# Mutating a minibinder against a DUF1326 domain-containing protein

The target is a DUF1326 domain-containing protein.

Target sequence: MAPPGKEAENRRGGLCEEAGVMSGTTATVPKWHVTGDWFDTCRCDVPCPCTFAQRPTYGECDGVLAWHIRDGRYGDVSLDGLNVLMLASFVGNVWAGKHSEPYAAVFLDERADSSQREALQMIFGGQAGSWPAQFGAMFGAEMRGMEYAPVEVEVADDLSSWRAVVPGRVEASGDALDGPTTPEGTRVQSVNMPGSETGPGQVVTWGRARRNHADAFGFEWSRDGQSSKHIPFDWTGP

Starting minibinder: NLEDYIGALTTRQIALLKYQFDEFAEAQPDLSDEELVELAVEKFLKDHGPEELTTEEEYDEAFDSQFAQFKEWVAEQ

Co-folded model of the target and the binder:
């Protein structure tokens, strides 16, 4: 179930908040819009129960979340082609609000110039409203860090596969599921999932991770063969 | 390996055990704390232990260690 459409400022939940933020920081957030591809590689068995708002297969989850912005604008600043990657972990049922130990860290695309960096930090830091702010408030992560890096995210146009890399730190990839009753050229999909990381109303394409590896910010795991999924995102804010 | 399952419980392990304990308590409100601890530890070892606990003796040692520690932790709450 998606959180209610609260417009409250994020207390902590996006990338990170500046130390010493004072009252009255009502920075003017310009109109913005981003669309693109998101995918994860996670700890749960296929299909991830978290996406159904149920307890994780093993009671906890950790994984890679990757965003590729196909088209984006933050005021007059273009965000086309920029990538973001998050590492996250938690215990319990996030979508039921029964979770603990929520940790996250973020890699932002090093190709971003100064204006693009401001926009990415505002949007993915949960300071620019819309779904990222709502998701950040719900998850409530303790941020382990943020870093600009060579973030590579590729999603096949036909949704057959997806991959993200931060060299030496993160490697995540997945392939679309199929089976004996999956028509050739089609995808295993679901809609209106109660646990969608990109917000309500999007189509989930289910996959299986070929790689789910992280060694950064105190996160450390290496897995294959577990749940993966793709969900498009289309966010408008503030 | 076995040493990961007989040492002092980490903060993360306690969080997982507590999550399981609370889920069982809600589902089976008549169980004692000791019974709930047993269920939580069994679930944790089922979910996280099989690949690293290859004998009955290893399983029993891990269970006894975690049971004792988590039972004590619960009693201190």
């Amino acid at each position: 179930m998606a959180p209610p459409g609260k417009e409250a400022e994020n207390r902590r939940g996006g990338l990170c908040e500046e130390a010493g933020v004072m009252s009255g920081t009502t920075a003017t957030v310009p109109k913005w819009h981003v669309t693109g591809d998101w995918f994860d590689t996670c700890r749960c068995d296929v299909p991830c129960p978290c996406t159904f708002a149920q307890r994780p297969t093993y009671g906890e989850c950790d994984g890679v979340l990757a965003w590729h912005i196909r088209d984006g604008r933050y005021g007059d600043v273009s965000l086309d082609g920029l990538n973001v990657l998050m590492l996250a972990s938690f215990v319990g049922n996030v979508w039921a609000g029964k979770h603990s130990e929520p940790y996250a860290a973020v890699f932002l695309d090093e190709r971003a110039d100064s204006s693009q960096r401001e926009a990415l930090q505002m949007i993915f830091g949960g300071q620019a409203g819309s779904w990222p702010a709502q998701f950040g408030a719900m998850f409530g992560a303790e941020m382990r860090g943020m870093e600009y890096a060579p973030v590579e995210v590729e999603v096949a146009d036909d949704l057959s596969s997806w991959r993200a890399v931060v060299p030496g730190r993160v490697e995540a990839s997945g392939d679309a599921l199929d089976g004996p009753t999956t028509p050739e050229g089609t995808r295993v999909q679901s809609v209106n999932m109660p646990g969608s990381e990109t917000g309500p109303g999007q189509v989930v394409t289910w996959g299986r991770a070929r790689r789910n590896h992280a060694d950064a910010f105190g996160f450390e795991w290496s897995r294959d063969g577990q749940s993966s999924k793709h969900i498009p995102f289309d966010w408008t804010g503030p | 390996n076995l040493e990961d399952y007989i040492g002092a419980l980490t903060t993360r392990q306690i969080a997982l055990l507590k999550y399981q304990f609370d889920e069982f308590a809600e589902a089976q409100p008549d169980l004692s704390d000791e019974e709930l601890v047993e269920l939580a530890v069994e679930k944790f070892l089922k979910d996280h232990g099989p690949e690293e606990l290859t004998t009955e003796e290893e399983y029993d040692e891990a269970f006894d260690s975690q049971f004792a520690q988590f039972k004590e932790w619960v009693a201190e709450q």

All structures and binding effects described here are predicted by computer, not measured in a laboratory.

## Trial 1: Glu23 to Gln

Owing to the mutation of Glu23 to Gln, the complex is predicted to weaken. On binder helix 2, Glu23 only grazes target Arg55, while Gln keeps no lasting contact and the binder sits differently. Losing a negative charge near the arginine may be responsible. The starting design remains the incumbent, the best design so far.

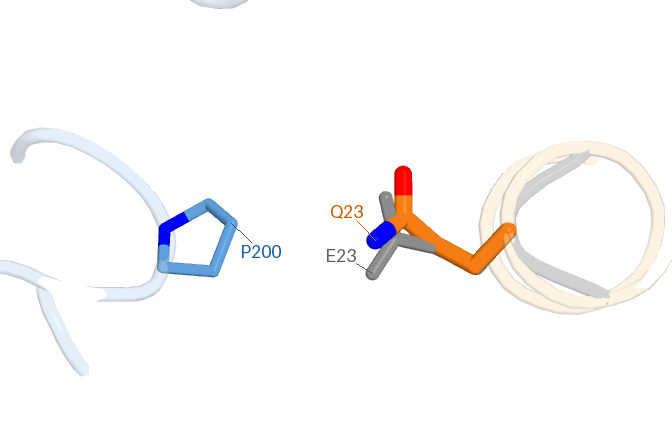
Glu23 to Gln near target Pro200, with the old binder overlaid on the new pose, the old side chain gray, the new one orange and the target blue. Throughout, dashed lines are the polar contacts of just the one model drawn; the text follows the consensus of the predictions, so the two can differ.

## Trial 2: Tyr19 to Ala, Lys43 to Gly

Changing Tyr19 to Ala and Lys43 to Gly greatly weakens predicted affinity. In the incumbent, Tyr19 on helix 2 rests against target Arg55, Val91 and Gly92, and Lys43 on helix 3 lies near Arg55. The variant cannot be placed reliably and is dropped. Either the missing ring or a helix-loosening glycine could be the cause.

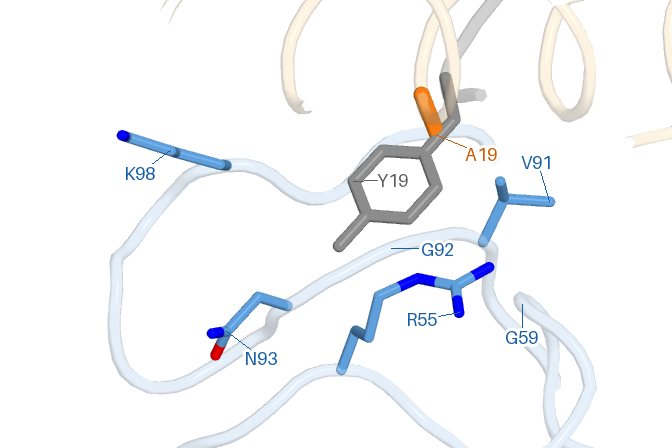
Tyr19 to Ala, with target Arg55, Val91 and Gly92.

## Trial 3: Thr11 to Lys, Leu16 to Val

With Thr11 to Lys and Leu16 to Val, both on helix 2, the binder is expected to bind more avidly than the incumbent. Lys11 lies against the oppositely charged target Glu101, which Thr hardly reaches. The smaller Val16 keeps target Glu60 and Val91 but gives up Gly59, while binder Tyr19 trades target Val91 for Asn93. Neither mutation can be credited alone, and both carry forward.

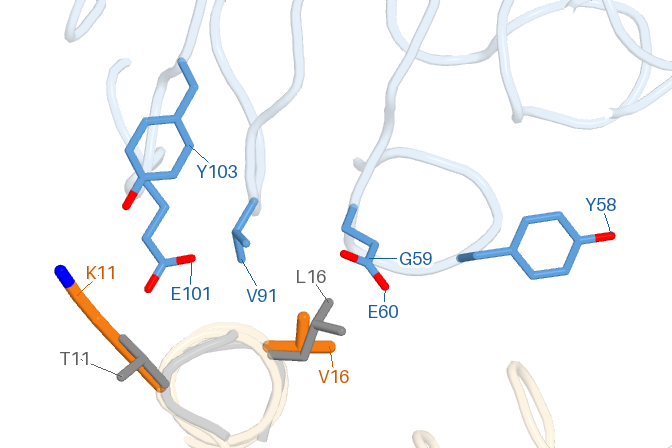
Leu16 to Val and Thr11 to Lys, with target Glu60, Val91 and Glu101.

## Trial 4: Lys43 to Gln

Owing to Lys43 to Gln, the modelled complex strengthens. Lysine holds a positive charge close to target Arg55, whereas neutral Gln merely brushes it, and binder Asp47 now forms a salt bridge with that arginine. Removing the repulsion probably lets this neighboring pair form. Gln43 joins the incumbent.

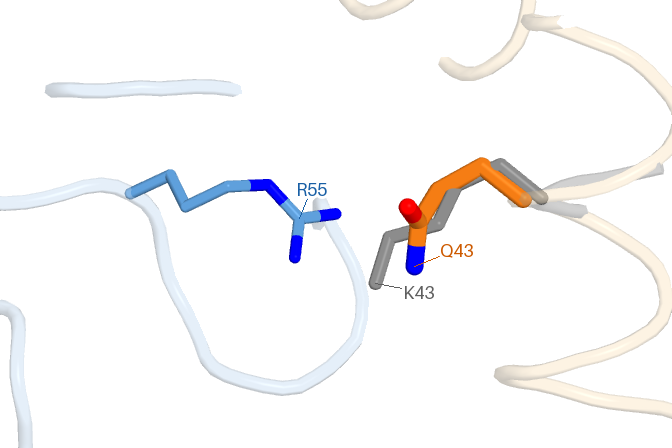
Lys43 to Gln beside target Arg55.

## Trial 5: Glu26 to Val, Gln43 to Met

Mutating Glu26 to Val and Gln43 to Met lowers predicted affinity. Glu26 on helix 2 forms a salt bridge with target Lys98, which Val cannot replace. Met43, like Gln, only skims target Arg55. The lost charge pair is the likelier cause, though the mutations are not tested separately. Neither is kept.

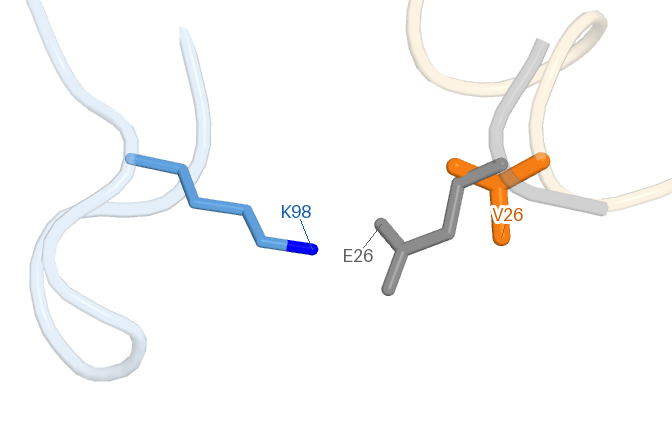
Glu26 to Val beside target Lys98.

## Trial 6: Trp73 to Phe

The binder with Trp73 to Phe is expected to bind about as avidly as the incumbent. Neither ring on helix 4 holds a contact with the target, and although the binder shifts, the smaller aromatic seems tolerated. Trp73 stays.

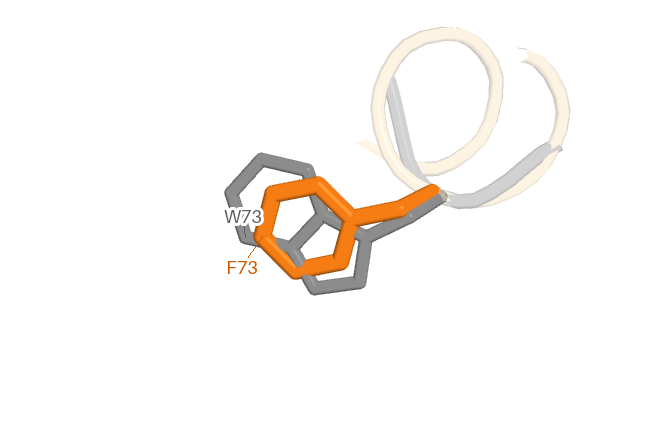
Trp73 to Phe, with the old binder overlaid on the new pose and no target residue nearby.

## Trial 7: Asp30 to Gly

After Asp30 to Gly, the complex is predicted to hold much as before. This binder loop position engages the target with neither residue, which may explain why its charge is dispensable. The incumbent is unchanged.

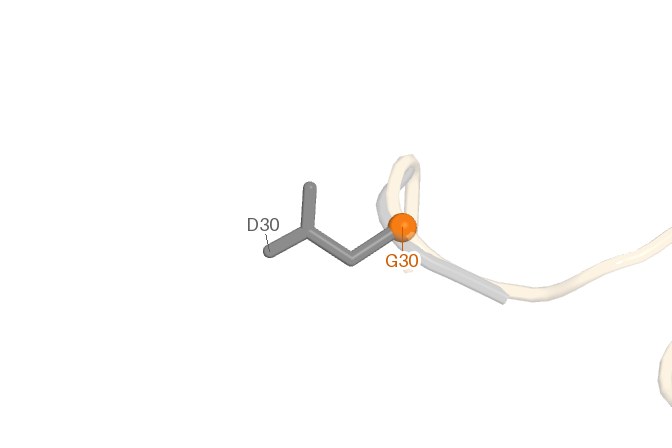
Asp30 to Gly, with no target residue close enough to show.

## Trial 8: Asp47 to Ile

Changing Asp47 to Ile on helix 3 sharply reduces computed affinity. Ile still leans on target Tyr58 but loses the salt bridge to Arg55. Binder Arg12 also rearranges, leaving target Phe90 for new contacts with Glu60, Ser89 and the Glu101 backbone. Hydrophobic contact apparently cannot substitute for the charge pair, and Asp47 stays.

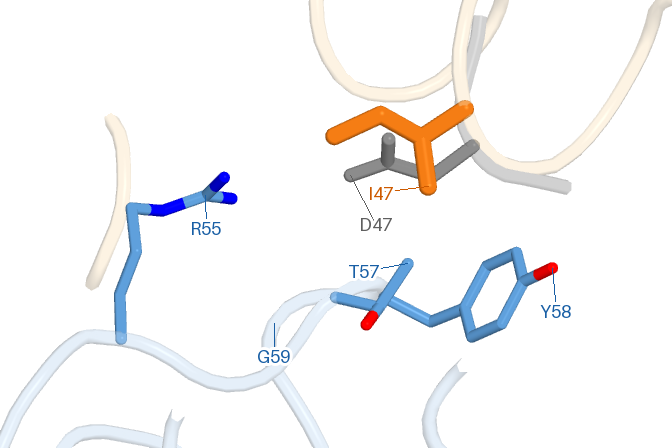
Asp47 to Ile, with target Arg55 and Tyr58.

## Trial 9: Tyr19 to Phe

With Tyr19 to Phe, the binder is predicted to bind about as well as the incumbent. Phe keeps the contacts with target Arg55, Gly92 and Asn93 and adds Gly59. This suggests that the ring matters more than its hydroxyl. The incumbent retains Tyr19.

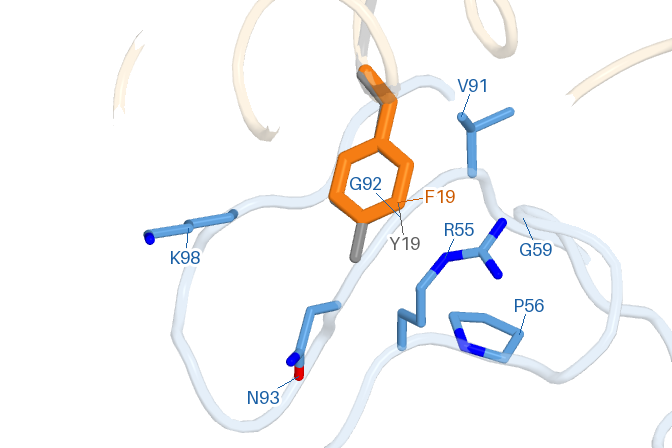
Tyr19 to Phe, with target Arg55, Gly59, Gly92 and Asn93.

## Trial 10: Ala15 to Trp, Tyr19 to Gln, Gln20 to Tyr

Owing to Ala15 to Trp, Tyr19 to Gln and Gln20 to Tyr, the modelled complex weakens greatly. On the incumbent's helix 2, Ala15 fits against target Val91 and Glu101, Tyr19 covers Arg55, Gly92 and Asn93, and Gln20 grazes Arg55, Tyr58 and Gly59. No dependable arrangement emerges for the variant, so crowding by Trp and loss of the Tyr19 ring are only possible explanations. All are discarded.

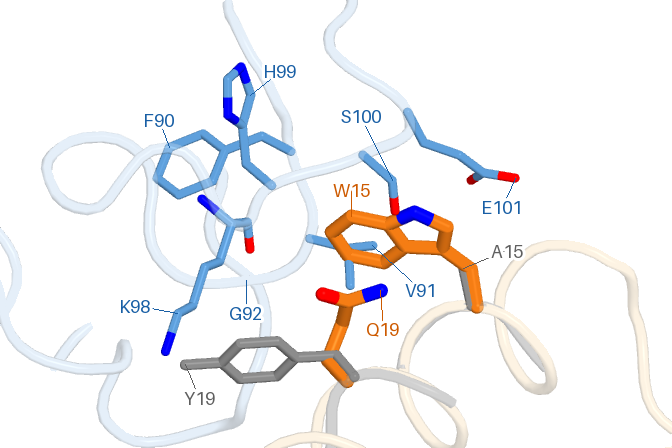
Tyr19 to Gln and Ala15 to Trp, overlaid on the earlier pose, with target Val91, Gly92 and Glu101.

## Trial 11: Asn1 to Gly, Ala8 to Pro, Glu58 to Gly

Combining Asn1 to Gly, Ala8 to Pro and Glu58 to Gly lowers predicted affinity. Binder positions 1 and 8 lie in loops, and 58 is on helix 4. None has a persistent target contact before or after, so the contacts do not explain the loss. The incumbent stands.

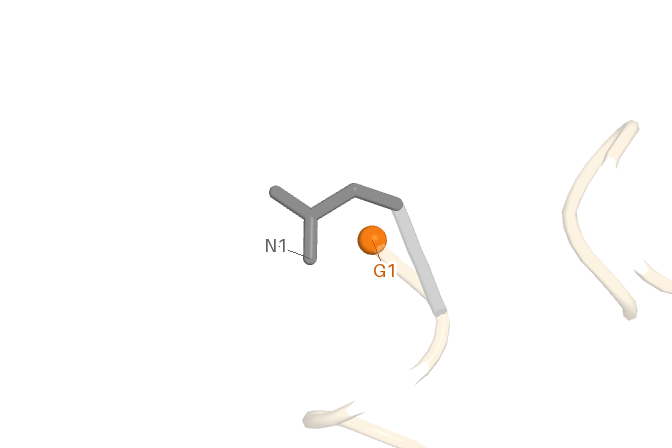
Asn1 to Gly, with no target residue nearby.

## Trial 12: Glu58 to Leu

The binder with Glu58 to Leu is expected to bind far less avidly than the incumbent. Again, no target contact accounts for it. Since both variants lacking this glutamate fare worse, it may support the binder's fold or charge balance. Glu58 stays.

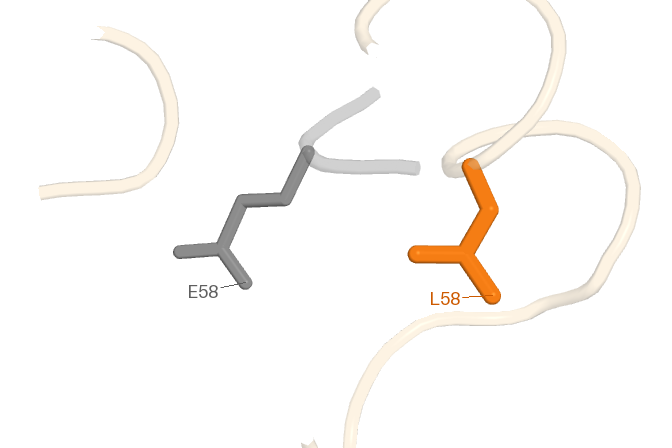
Glu58 to Leu, with the old binder overlaid on the new pose and no target residue in range.

## Trial 13: Gln20 to Asn, Glu51 to Lys, Glu61 to Leu

Owing to Gln20 to Asn, Glu51 to Lys and Glu61 to Leu, the complex is predicted to strengthen. The shorter Asn20 hydrogen-bonds to target Arg55, as Gln20 does in the starting design but no longer in the incumbent. Binder Gln43 also settles against Arg55. Binder positions 51, in a loop, and 61, on helix 4, remain off the interface. A better fit around Arg55 is a plausible reason, but no mutation is isolated. All three carry forward.

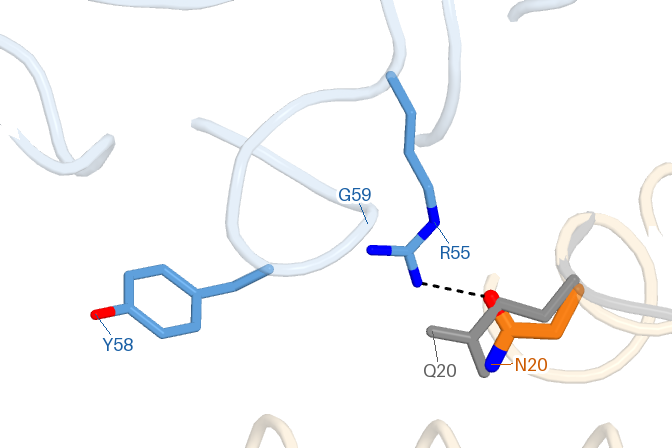
Gln20 to Asn, with target Arg55, Tyr58 and Gly59.

## Trial 14: Ala8 to Pro, Glu76 to Ala

Pairing Ala8 to Pro with Glu76 to Ala leaves predicted affinity about where it is. Neither the loop position nor the helix 4 position engages the target, before or after. The result hints that Pro8 is not the main problem in trial 11. Neither mutation is adopted.

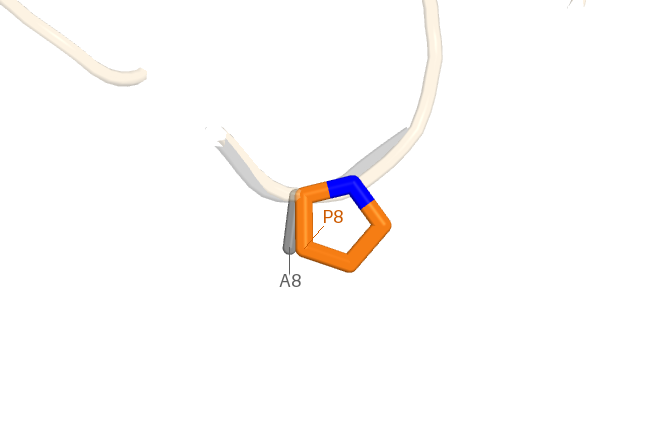
Ala8 to Pro, with no target residue close by.

## Trial 15: Lys11 to Val, Tyr19 to Lys

With Lys11 to Val and Tyr19 to Lys, the binder is expected to bind much less avidly. The incumbent's Lys11 by now forms a salt bridge with target Glu101, and its Tyr19 lies across target Arg55, Gly59, Gly92 and Asn93. Val cannot pair with a charge, and Lys19 might repel Arg55, but the variant's placement is too uncertain to tell. Both are dropped.

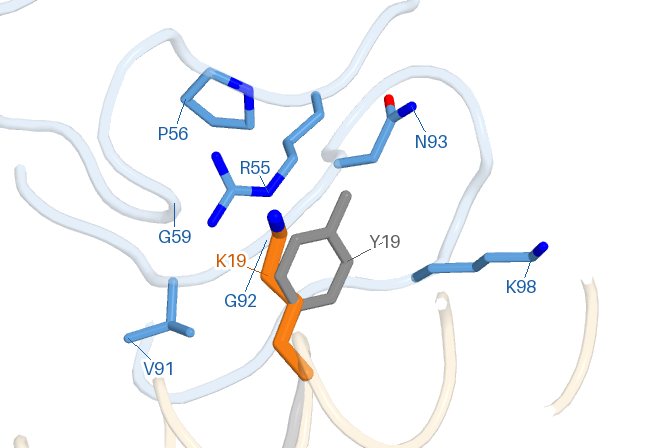
Tyr19 to Lys, overlaid on the earlier pose, with target Arg55, Gly92 and Asn93.

## Trial 16: Arg12 to Ile, Tyr19 to Gln, Asp47 to Phe

Owing to Arg12 to Ile, Tyr19 to Gln and Asp47 to Phe, the modelled complex weakens severely. Arg12 on helix 2 forms salt bridges with target Glu60 and Glu101, hydrogen-bonds to the Phe90 backbone and lies against Phe90 and Val91. Ile cannot supply those polar bonds, and the Tyr19 ring and Asp47 charge also disappear. The variant has no trustworthy binding geometry, and the loss cannot be apportioned. The incumbent stands.

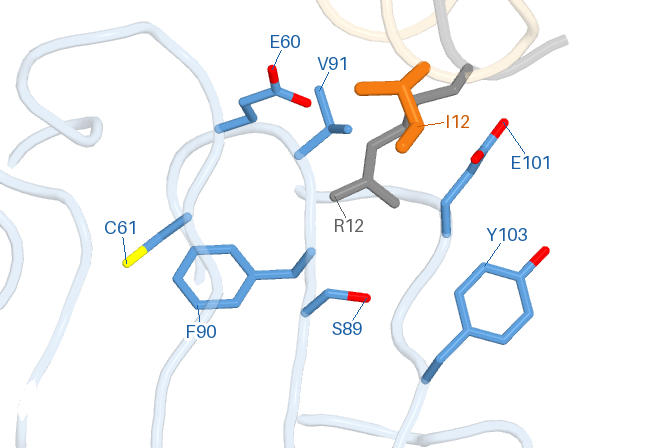
Arg12 to Ile, with target Glu60, Phe90, Val91 and Glu101.

## Trial 17: Ile14 to Lys

Changing Ile14 to Lys leaves computed affinity essentially as is. Although on helix 2, neither side chain maintains a target contact, which probably explains the tolerance. Ile14 stays.

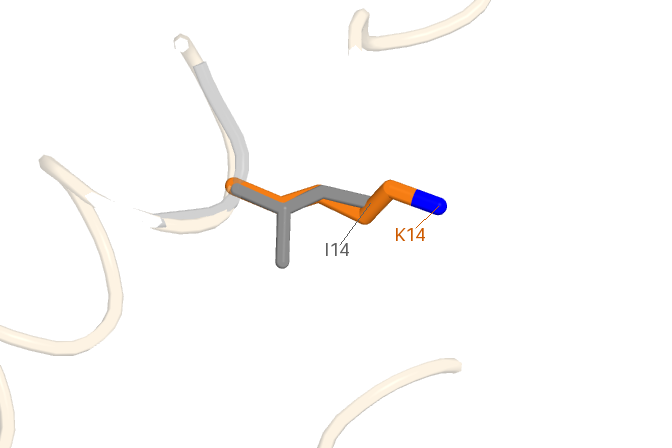
Ile14 to Lys, with no target residue near enough to draw.

## What the predictions favor

The best design carries Thr11 to Lys, Leu16 to Val, Gln20 to Asn, Lys43 to Gln, Glu51 to Lys and Glu61 to Leu. It is predicted to bind far better than the starting design, with a confidently modelled interface.

Final minibinder: NLEDYIGALTKRQIAVLKYNFDEFAEAQPDLSDEELVELAVEQFLKDHGPKELTTEEEYDLAFDSQFAQFKEWVAEQ

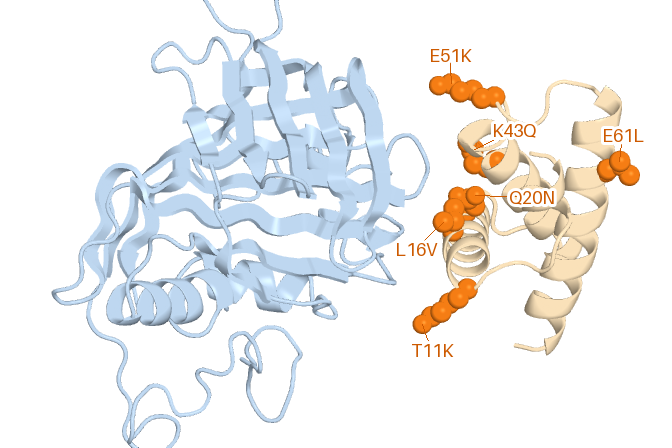
The final complex, with the target pale blue, the binder pale orange and side chains that differ from the start as orange spheres.

On binder helix 2, the predictions favor positive side chains facing the target's acidic patch: Arg12 pairs with Glu60 and Glu101, and Lys11 with Glu101. Compact, nonpolar Ala15 and Val16 fit against target Val91. Position 19 suits an aromatic ring, Tyr or Phe; every variant without one fares far worse, though each also carries other mutations. Further along, binder Glu23 and Glu26 both pair with target Lys98.

Around target Arg55, the favored binder residues are neutral amides at 20 and 43 and an acid at 47. Binder His48, never varied, extends the helix 3 contacts by hydrogen-bonding to target Arg43 and the Tyr58 backbone.

The predictions argue against placing a positive charge beside target Arg55, exchanging salt bridges for hydrophobic side chains, or removing the ring at 19. Several positions outside the interface tolerate change, but binder Glu58 appears worth keeping even without a target contact.